# Mutating a helical minibinder against a nucleotide modification associated domain

The binder covers a helical surface where exposed hydrophobic side chains lie beside a cluster of charged and polar ones. This surface belongs to a nucleotide modification associated domain-containing protein from Bacillota.

Target sequence: MKGEQVKGAGIVSESIVTFEDAVDWALSVMRDVMIRKQRDYGSGNISAFGEFGVLVRASDKVHRLKNLLEKAEKGQVPQNEPLFDSWLDLANYGLIGMLLQSGLWGLPMEEELSCETGS

The starting design is a 71-residue minibinder: SNMEEVMKELYGLQKRILIKKKAILSGKLSDEQTLKYFQEDEKTMDKIMKIVAENGLDAEETVKEVKEYNQ

Predicted complex (target, then binder):
Amino acid sequence: MKGEQVKGAGIVSESIVTFEDAVDWALSVMRDVMIRKQRDYGSGNISAFGEFGVLVRASDKVHRLKNLLEKAEKGQVPQNEPLFDSWLDLANYGLIGMLLQSGLWGLPMEEELSCETGS
Amino acid sequence: SNMEEVMKELYGLQKRILIKKKAILSGKLSDEQTLKYFQEDEKTMDKIMKIVAENGLDAEETVKEVKEYNQ
């Protein structure tokens, strides 16, 4: 675990040496945030407004990224922390859009299914 | 009734989203106008969700009902 650094929103593992490793790491960060938010909020907020609502939310992240990149061009803001968070949120809205288009948004969490076996 | 007034407010808020959605998807807005309307719609969606939560309403069912009313 030596050589780990805090970069952007999380710790970059020293085992990231290939493009595939980098993609796997980014997907794992996206997954962890998505699952946490699903646990906290459930599916209803997204289901209520559907795909257009996701587009509305994503557009705010694009605008925030634009503002942060403009400030960075002028040397005004540390670049990594807020940029990474905004990219992560935008990526997860893309994932939600994919799940909505596939009819998969709203499936139960694994922990909800395991209660059936524990009764 | 209080619930009638809550639903009336939700109808008005969702209608604002519908109007801006039509404008955004028309292809006729400038980029600046489109971004402004997205920002307004985000605030409106947040307000709807706050009202829904404060009144113990189911989000998906309530917004579906409100959308149908405004059709």

All structures and effects here come from computational prediction, not measurement. Each variant is compared with the parent, the best design so far, and mutations always refer to the binder.

## 1. M45Q/E60F

Binder M45, on helix 2, rests against target F49, G53, V56 and R57, while E60, on helix 3, meets target S47. Adding M45Q/E60F should make binding far weaker. No reliable pose emerges. A polar amide may suit the hydrophobic patch poorly, although either mutation could be responsible.

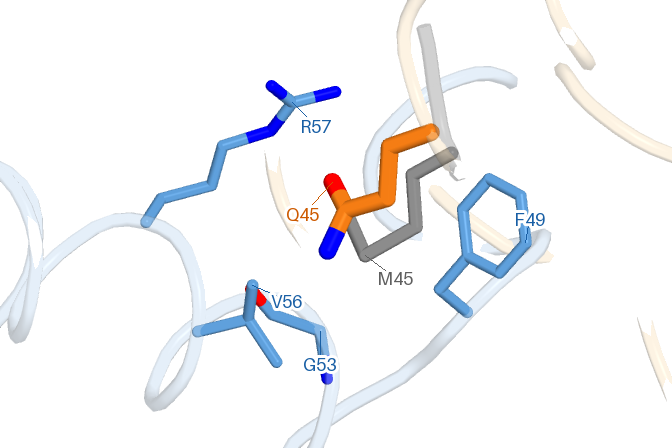
M45Q overlaid on the parent's pose beside target F49, G53, V56 and R57, with the old side chain gray, the new orange and target residues blue. These views use one predicted model apiece and draw its polar contacts as dashes; only those that persist from model to model count as bonds in the text.

## 2. E42K

Binder E42 forms a salt bridge with target R57 but also lies against the like-charged D60. Swapping in E42K is predicted to leave a much weaker binder. The complex becomes uncertain, perhaps because this parent cannot spare the salt bridge.

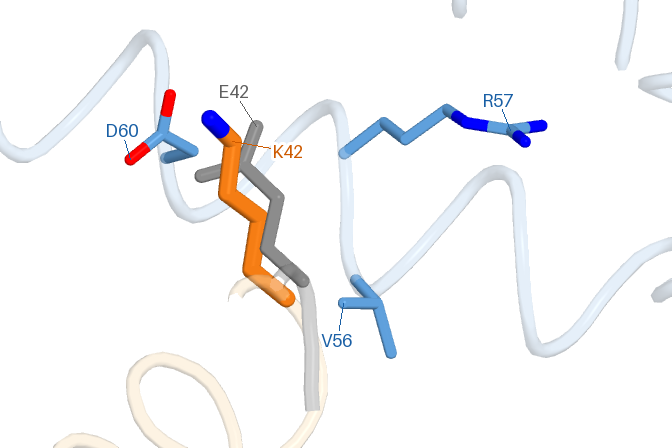
E42K with target V56, R57 and D60.

## 3. F38L/D46M

Binder F38 spans target F52, L55, V56 and S59, and D46 pairs with target R57. Against the parent, F38L/D46M ranks far lower for predicted binding. Its placement is unresolved. Leucine offers less surface than the ring and methionine cannot form a salt bridge, so both may contribute.

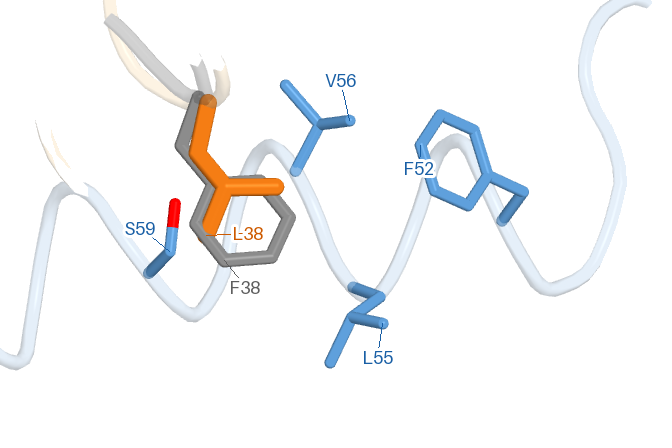
F38L on the parent's pose, with target F52, L55, V56 and S59.

## 4. K21M/E60H

Binder K21 reaches from helix 1 to target F52, and E60 touches target S47. Should the binder carry K21M/E60H, its predicted affinity falls. The model finds no dependable arrangement. Both mutations remove a charge, but the contacts do not show which matters.

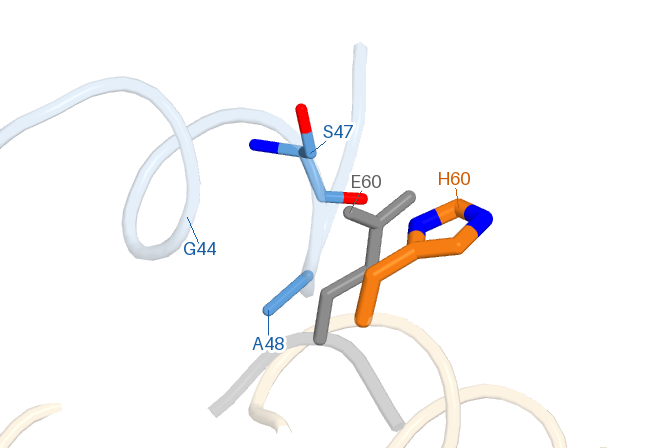
E60H with target G44, S47 and A48.

## 5. F38Q/Q39N

Beside the F38 ring, which covers target F52, L55, V56 and S59, binder Q39 hydrogen-bonds to target H63. As a result of F38Q/Q39N, much predicted affinity is lost. Docking is uncertain. Glutamine probably covers the hydrophobic residues poorly, and the shorter asparagine may not reach the histidine.

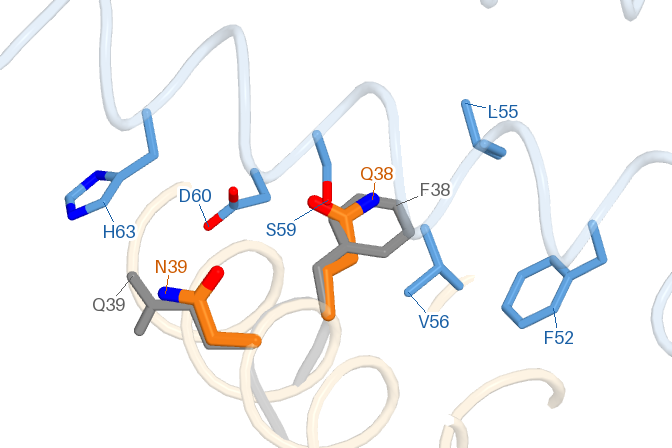
F38Q/Q39N on the parent's pose, with target F52, V56 and H63.

## 6. A59G

Binder A59, on helix 3, only grazes target G44, N45 and A48. Adding A59G should weaken binding greatly. No convincing pose remains. Such light contacts hardly explain this, though glycine's flexibility may destabilize the helix.

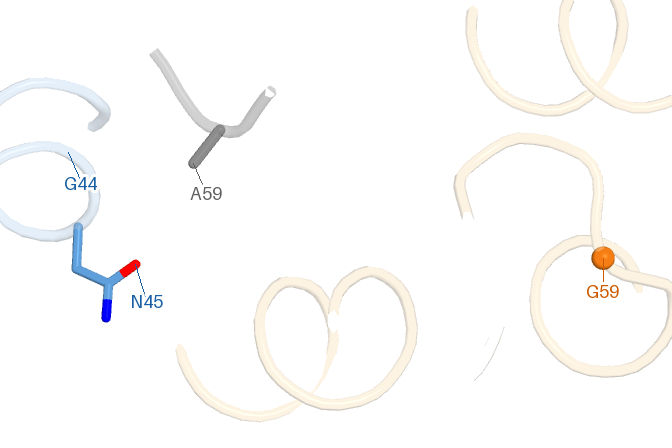
A59G on the parent's pose, with target G44 and N45.

## 7. F38H/M45A

Binder F38 and M45 flank target V56, reaching F52 and F49 respectively. Swapping in F38H/M45A is expected to leave a far weaker binder. It has no settled position on the target. A more polar ring and a truncated side chain plausibly strip away much of the hydrophobic contact.

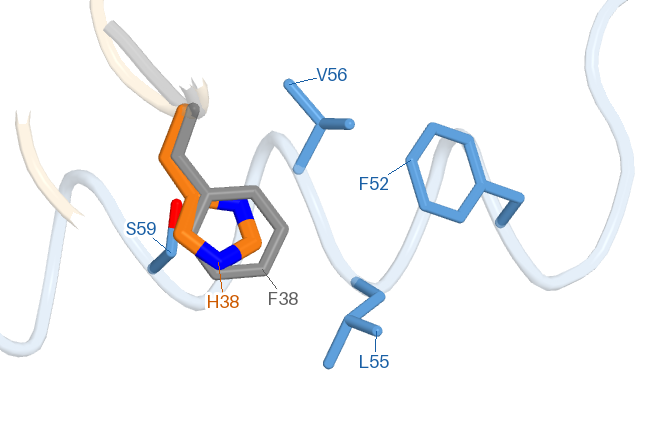
F38H on the parent's pose, with target F52, L55, V56 and S59.

## 8. L35E/E42K

Binder L35 leans on target H63, while E42 bridges to target R57 close to D60. Benchmarked against the parent, L35E/E42K ranks higher for predicted binding and becomes the new parent. E35 keeps the H63 contact and adds a hydrogen bond, Q39 gains packing against H63, and K42 lies against target V56 and D60.

Since E42K alone fares badly, L35E makes the difference in this background. A firmer hold on the histidine may offset the lost salt bridge and let lysine benefit from the acidic D60. L35E alone is untested.

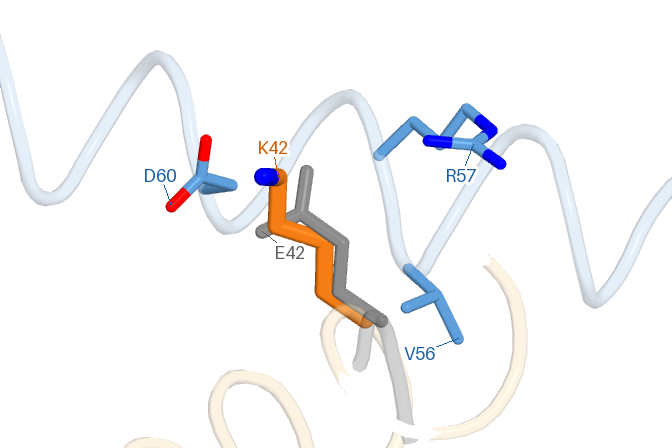
E42K with target V56, R57 and D60.

## 9. D41R/E60V

Binder D41 contacts target V56, and E60 contacts target S47. With D41R/E60V, predicted affinity falls steeply. No pose is trustworthy. The long arginine may crowd the interface, but two acidic groups disappear together and their effects cannot be separated.

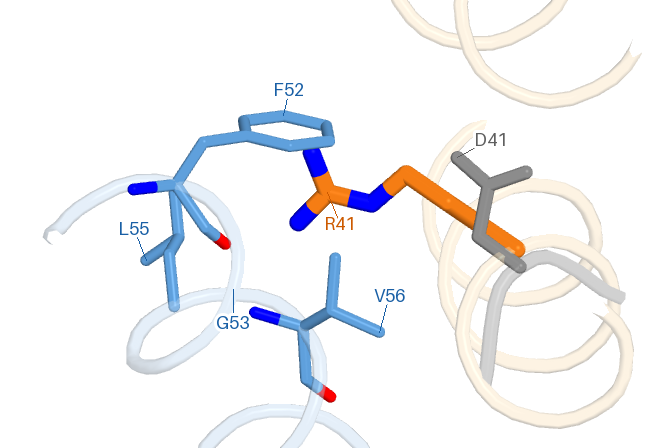
D41R on the parent's pose, with target F52, G53, L55 and V56.

## 10. E60K

This mutation reverses the charge of binder E60 beside target S47. As a result, a large share of predicted affinity is lost. The binder is no longer placed reliably. Contact with a neutral serine does not explain this, so longer-range electrostatics may be involved.

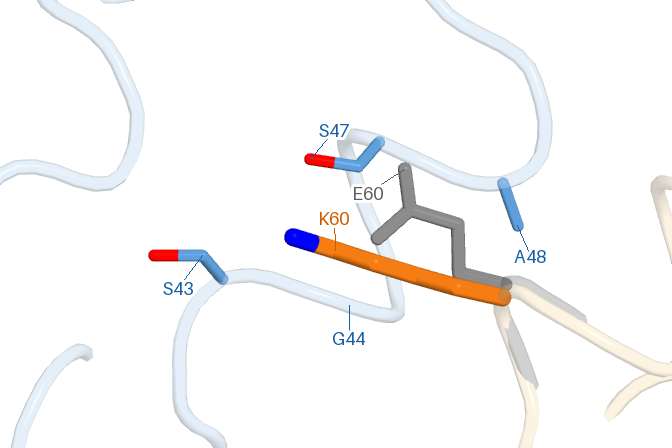
E60K on the parent's pose, with target S43, G44, S47 and A48.

## 11. F38A/A59V

Binder F38 covers target F52, L55, V56 and S59, whereas A59 just brushes target G44, N45 and A48. Adding F38A/A59V should make binding much weaker. The pose is indeterminate. Removing the ring probably leaves a gap, and branched valine may suit helix 3 less well than alanine.

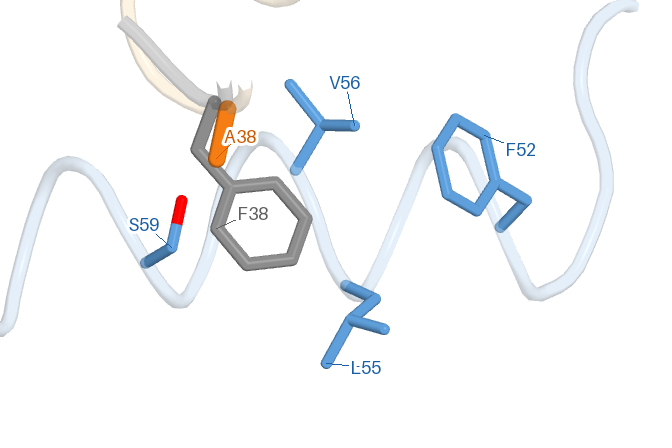
F38A on the parent's pose, with target F52, L55, V56 and S59.

## 12. I48M

Binder I48, on helix 2, sits against target F49. Swapping in I48M is predicted to give a stronger binder, and the mutation is carried forward. M48 touches the same ring. Its flexible, unbranched chain may fit the aromatic surface more closely, and methionine also favors helices.

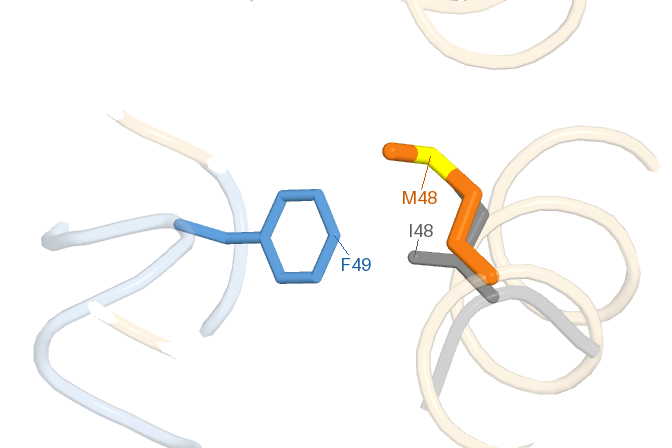
I48M with target F49.

## 13. M49E

In the current parent, binder M49 also lies against target F49. The M49E variant ranks far lower for predicted binding. E49 nevertheless keeps that contact and gains a salt bridge with target R57. The contacts leave the drop unexplained, and a new ion pair evidently guarantees no improvement.

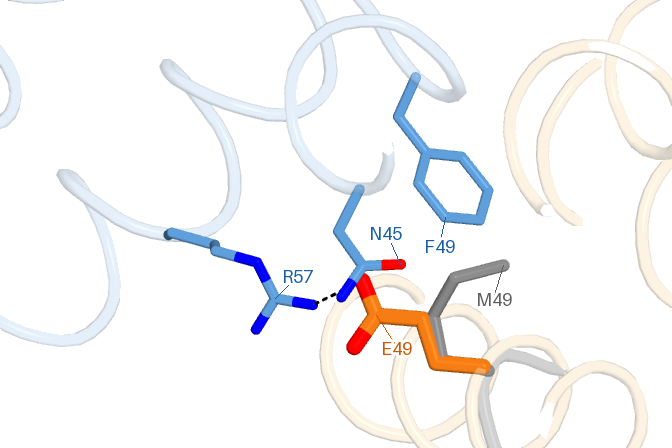
M49E with target N45, F49 and R57.

## 14. M49E/V66I

Binder M49 touches target F49, while V66, on helix 3, has no persistent target contact. Should the binder carry M49E/V66I, its expected affinity falls. E49 meets target N45 and pairs with R57, and I66 stays off the interface. Binder Q39 loses its packing on H63, V63 leaves F49, and K67 loses its hydrogen bond to the target's A48 backbone, suggesting that helix 3 sits less well.

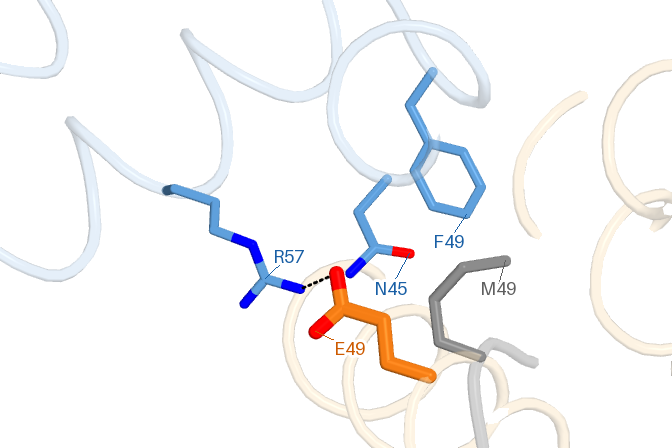
M49E with target N45, F49 and R57.

## 15. D41S/E60K

Binder D41 and E60 border target V56 and S47 respectively. With D41S/E60K, predicted affinity is lost. Both new side chains retain those neighbors. Binder I17 gains contact with target F49 and A59 with G44, but F38 leaves F52 and M45 leaves R57. The new contacts may be a poor exchange for the central ones.

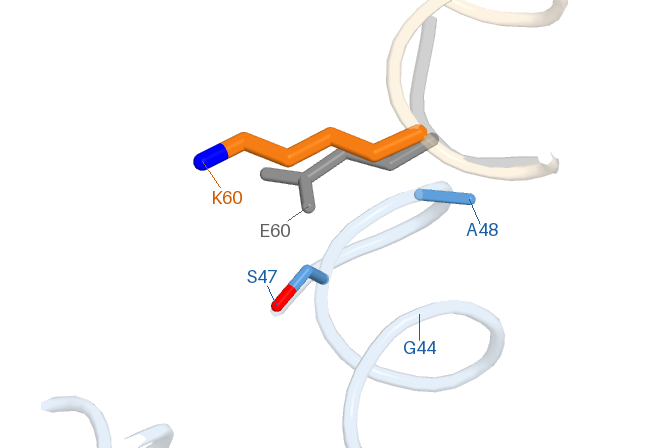
E60K with target G44, S47 and A48.

## 16. M49E/K50E

Binder M49 rests on target F49, and its neighbor K50 makes no lasting target contact. Adding M49E/K50E should weaken binding sharply. No credible pose is found. Extra negative charge near binder D46 might strain helix 2, although M49E alone already fares badly.

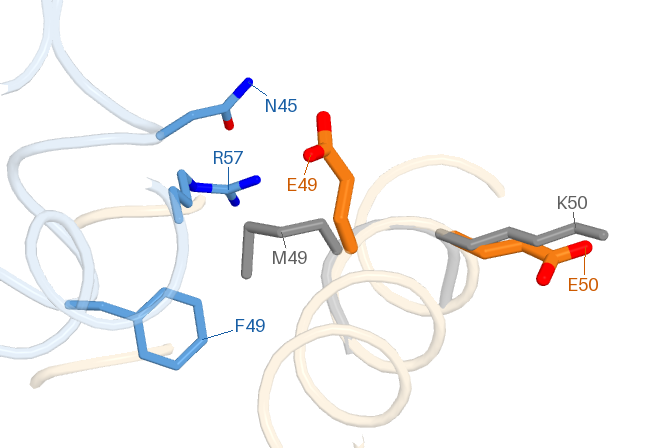
M49E/K50E on the parent's pose, with target N45, F49 and R57.

## 17. Y11R/M49E

Binder Y11, on helix 1, makes no consistent target contact, while M49 touches target F49. Swapping in Y11R/M49E is predicted to leave a stronger binder, and both mutations are kept. E49 lies against target N45 and F49 and bridges to R57, while R11 stays out of contact. Comparison with M49E alone shows that Y11R reverses the outcome. The contacts do not say how, but arginine may balance the added charge or stabilize the binder's fold.

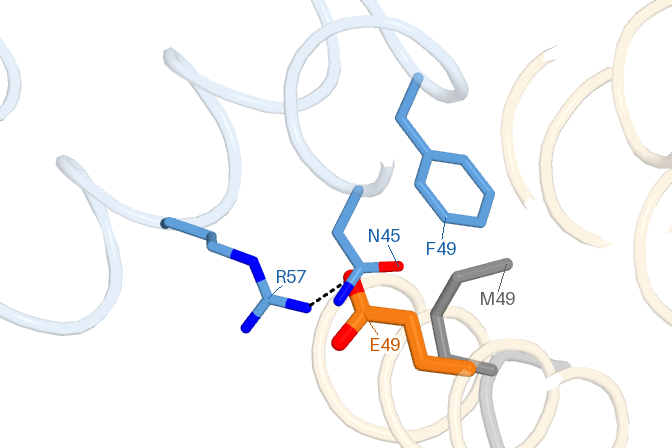
M49E with target N45, F49 and R57.

## What the target favors

The best design, Y11R/L35E/E42K/I48M/M49E, has a confidently modelled interface and ranks far above the start for predicted binding.

Final sequence: SNMEEVMKELRGLQKRILIKKKAILSGKLSDEQTEKYFQEDKKTMDKMEKIVAENGLDAEETVKEVKEYNQ

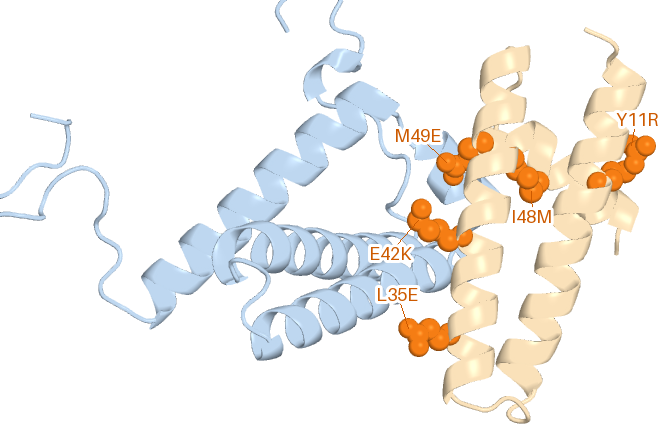
The final complex, with the target pale blue, the binder pale orange and side chains that differ from the start as orange spheres.

The predictions favor a hydrophobic center on helix 2: an aromatic F38 over target F52, L55 and V56, M45 across target F49 and V56, and methionine rather than isoleucine at position 48. Every variant replacing F38 or M45 fares far worse, though each carries a second mutation.

Around this center they favor complementary polar groups. Binder E35 hydrogen-bonds to target H63 and, in the final model, pairs with K66. Binder D46 and E49 bridge to target R57, while K42 lies against D60 despite the nearby R57. These choices depend on context, since K42 helps only alongside E35, and E49 only alongside R11.

On helix 3, the models retain V63 against target A48 and F49, and K67 bonded to the A48 backbone. They favor leaving A59 and E60 alone, as glycine at the first and lysine at the second are each very costly. The main changes to avoid are shrinking the hydrophobic center, making it more polar, and altering a charge without regard to the rest of the binder.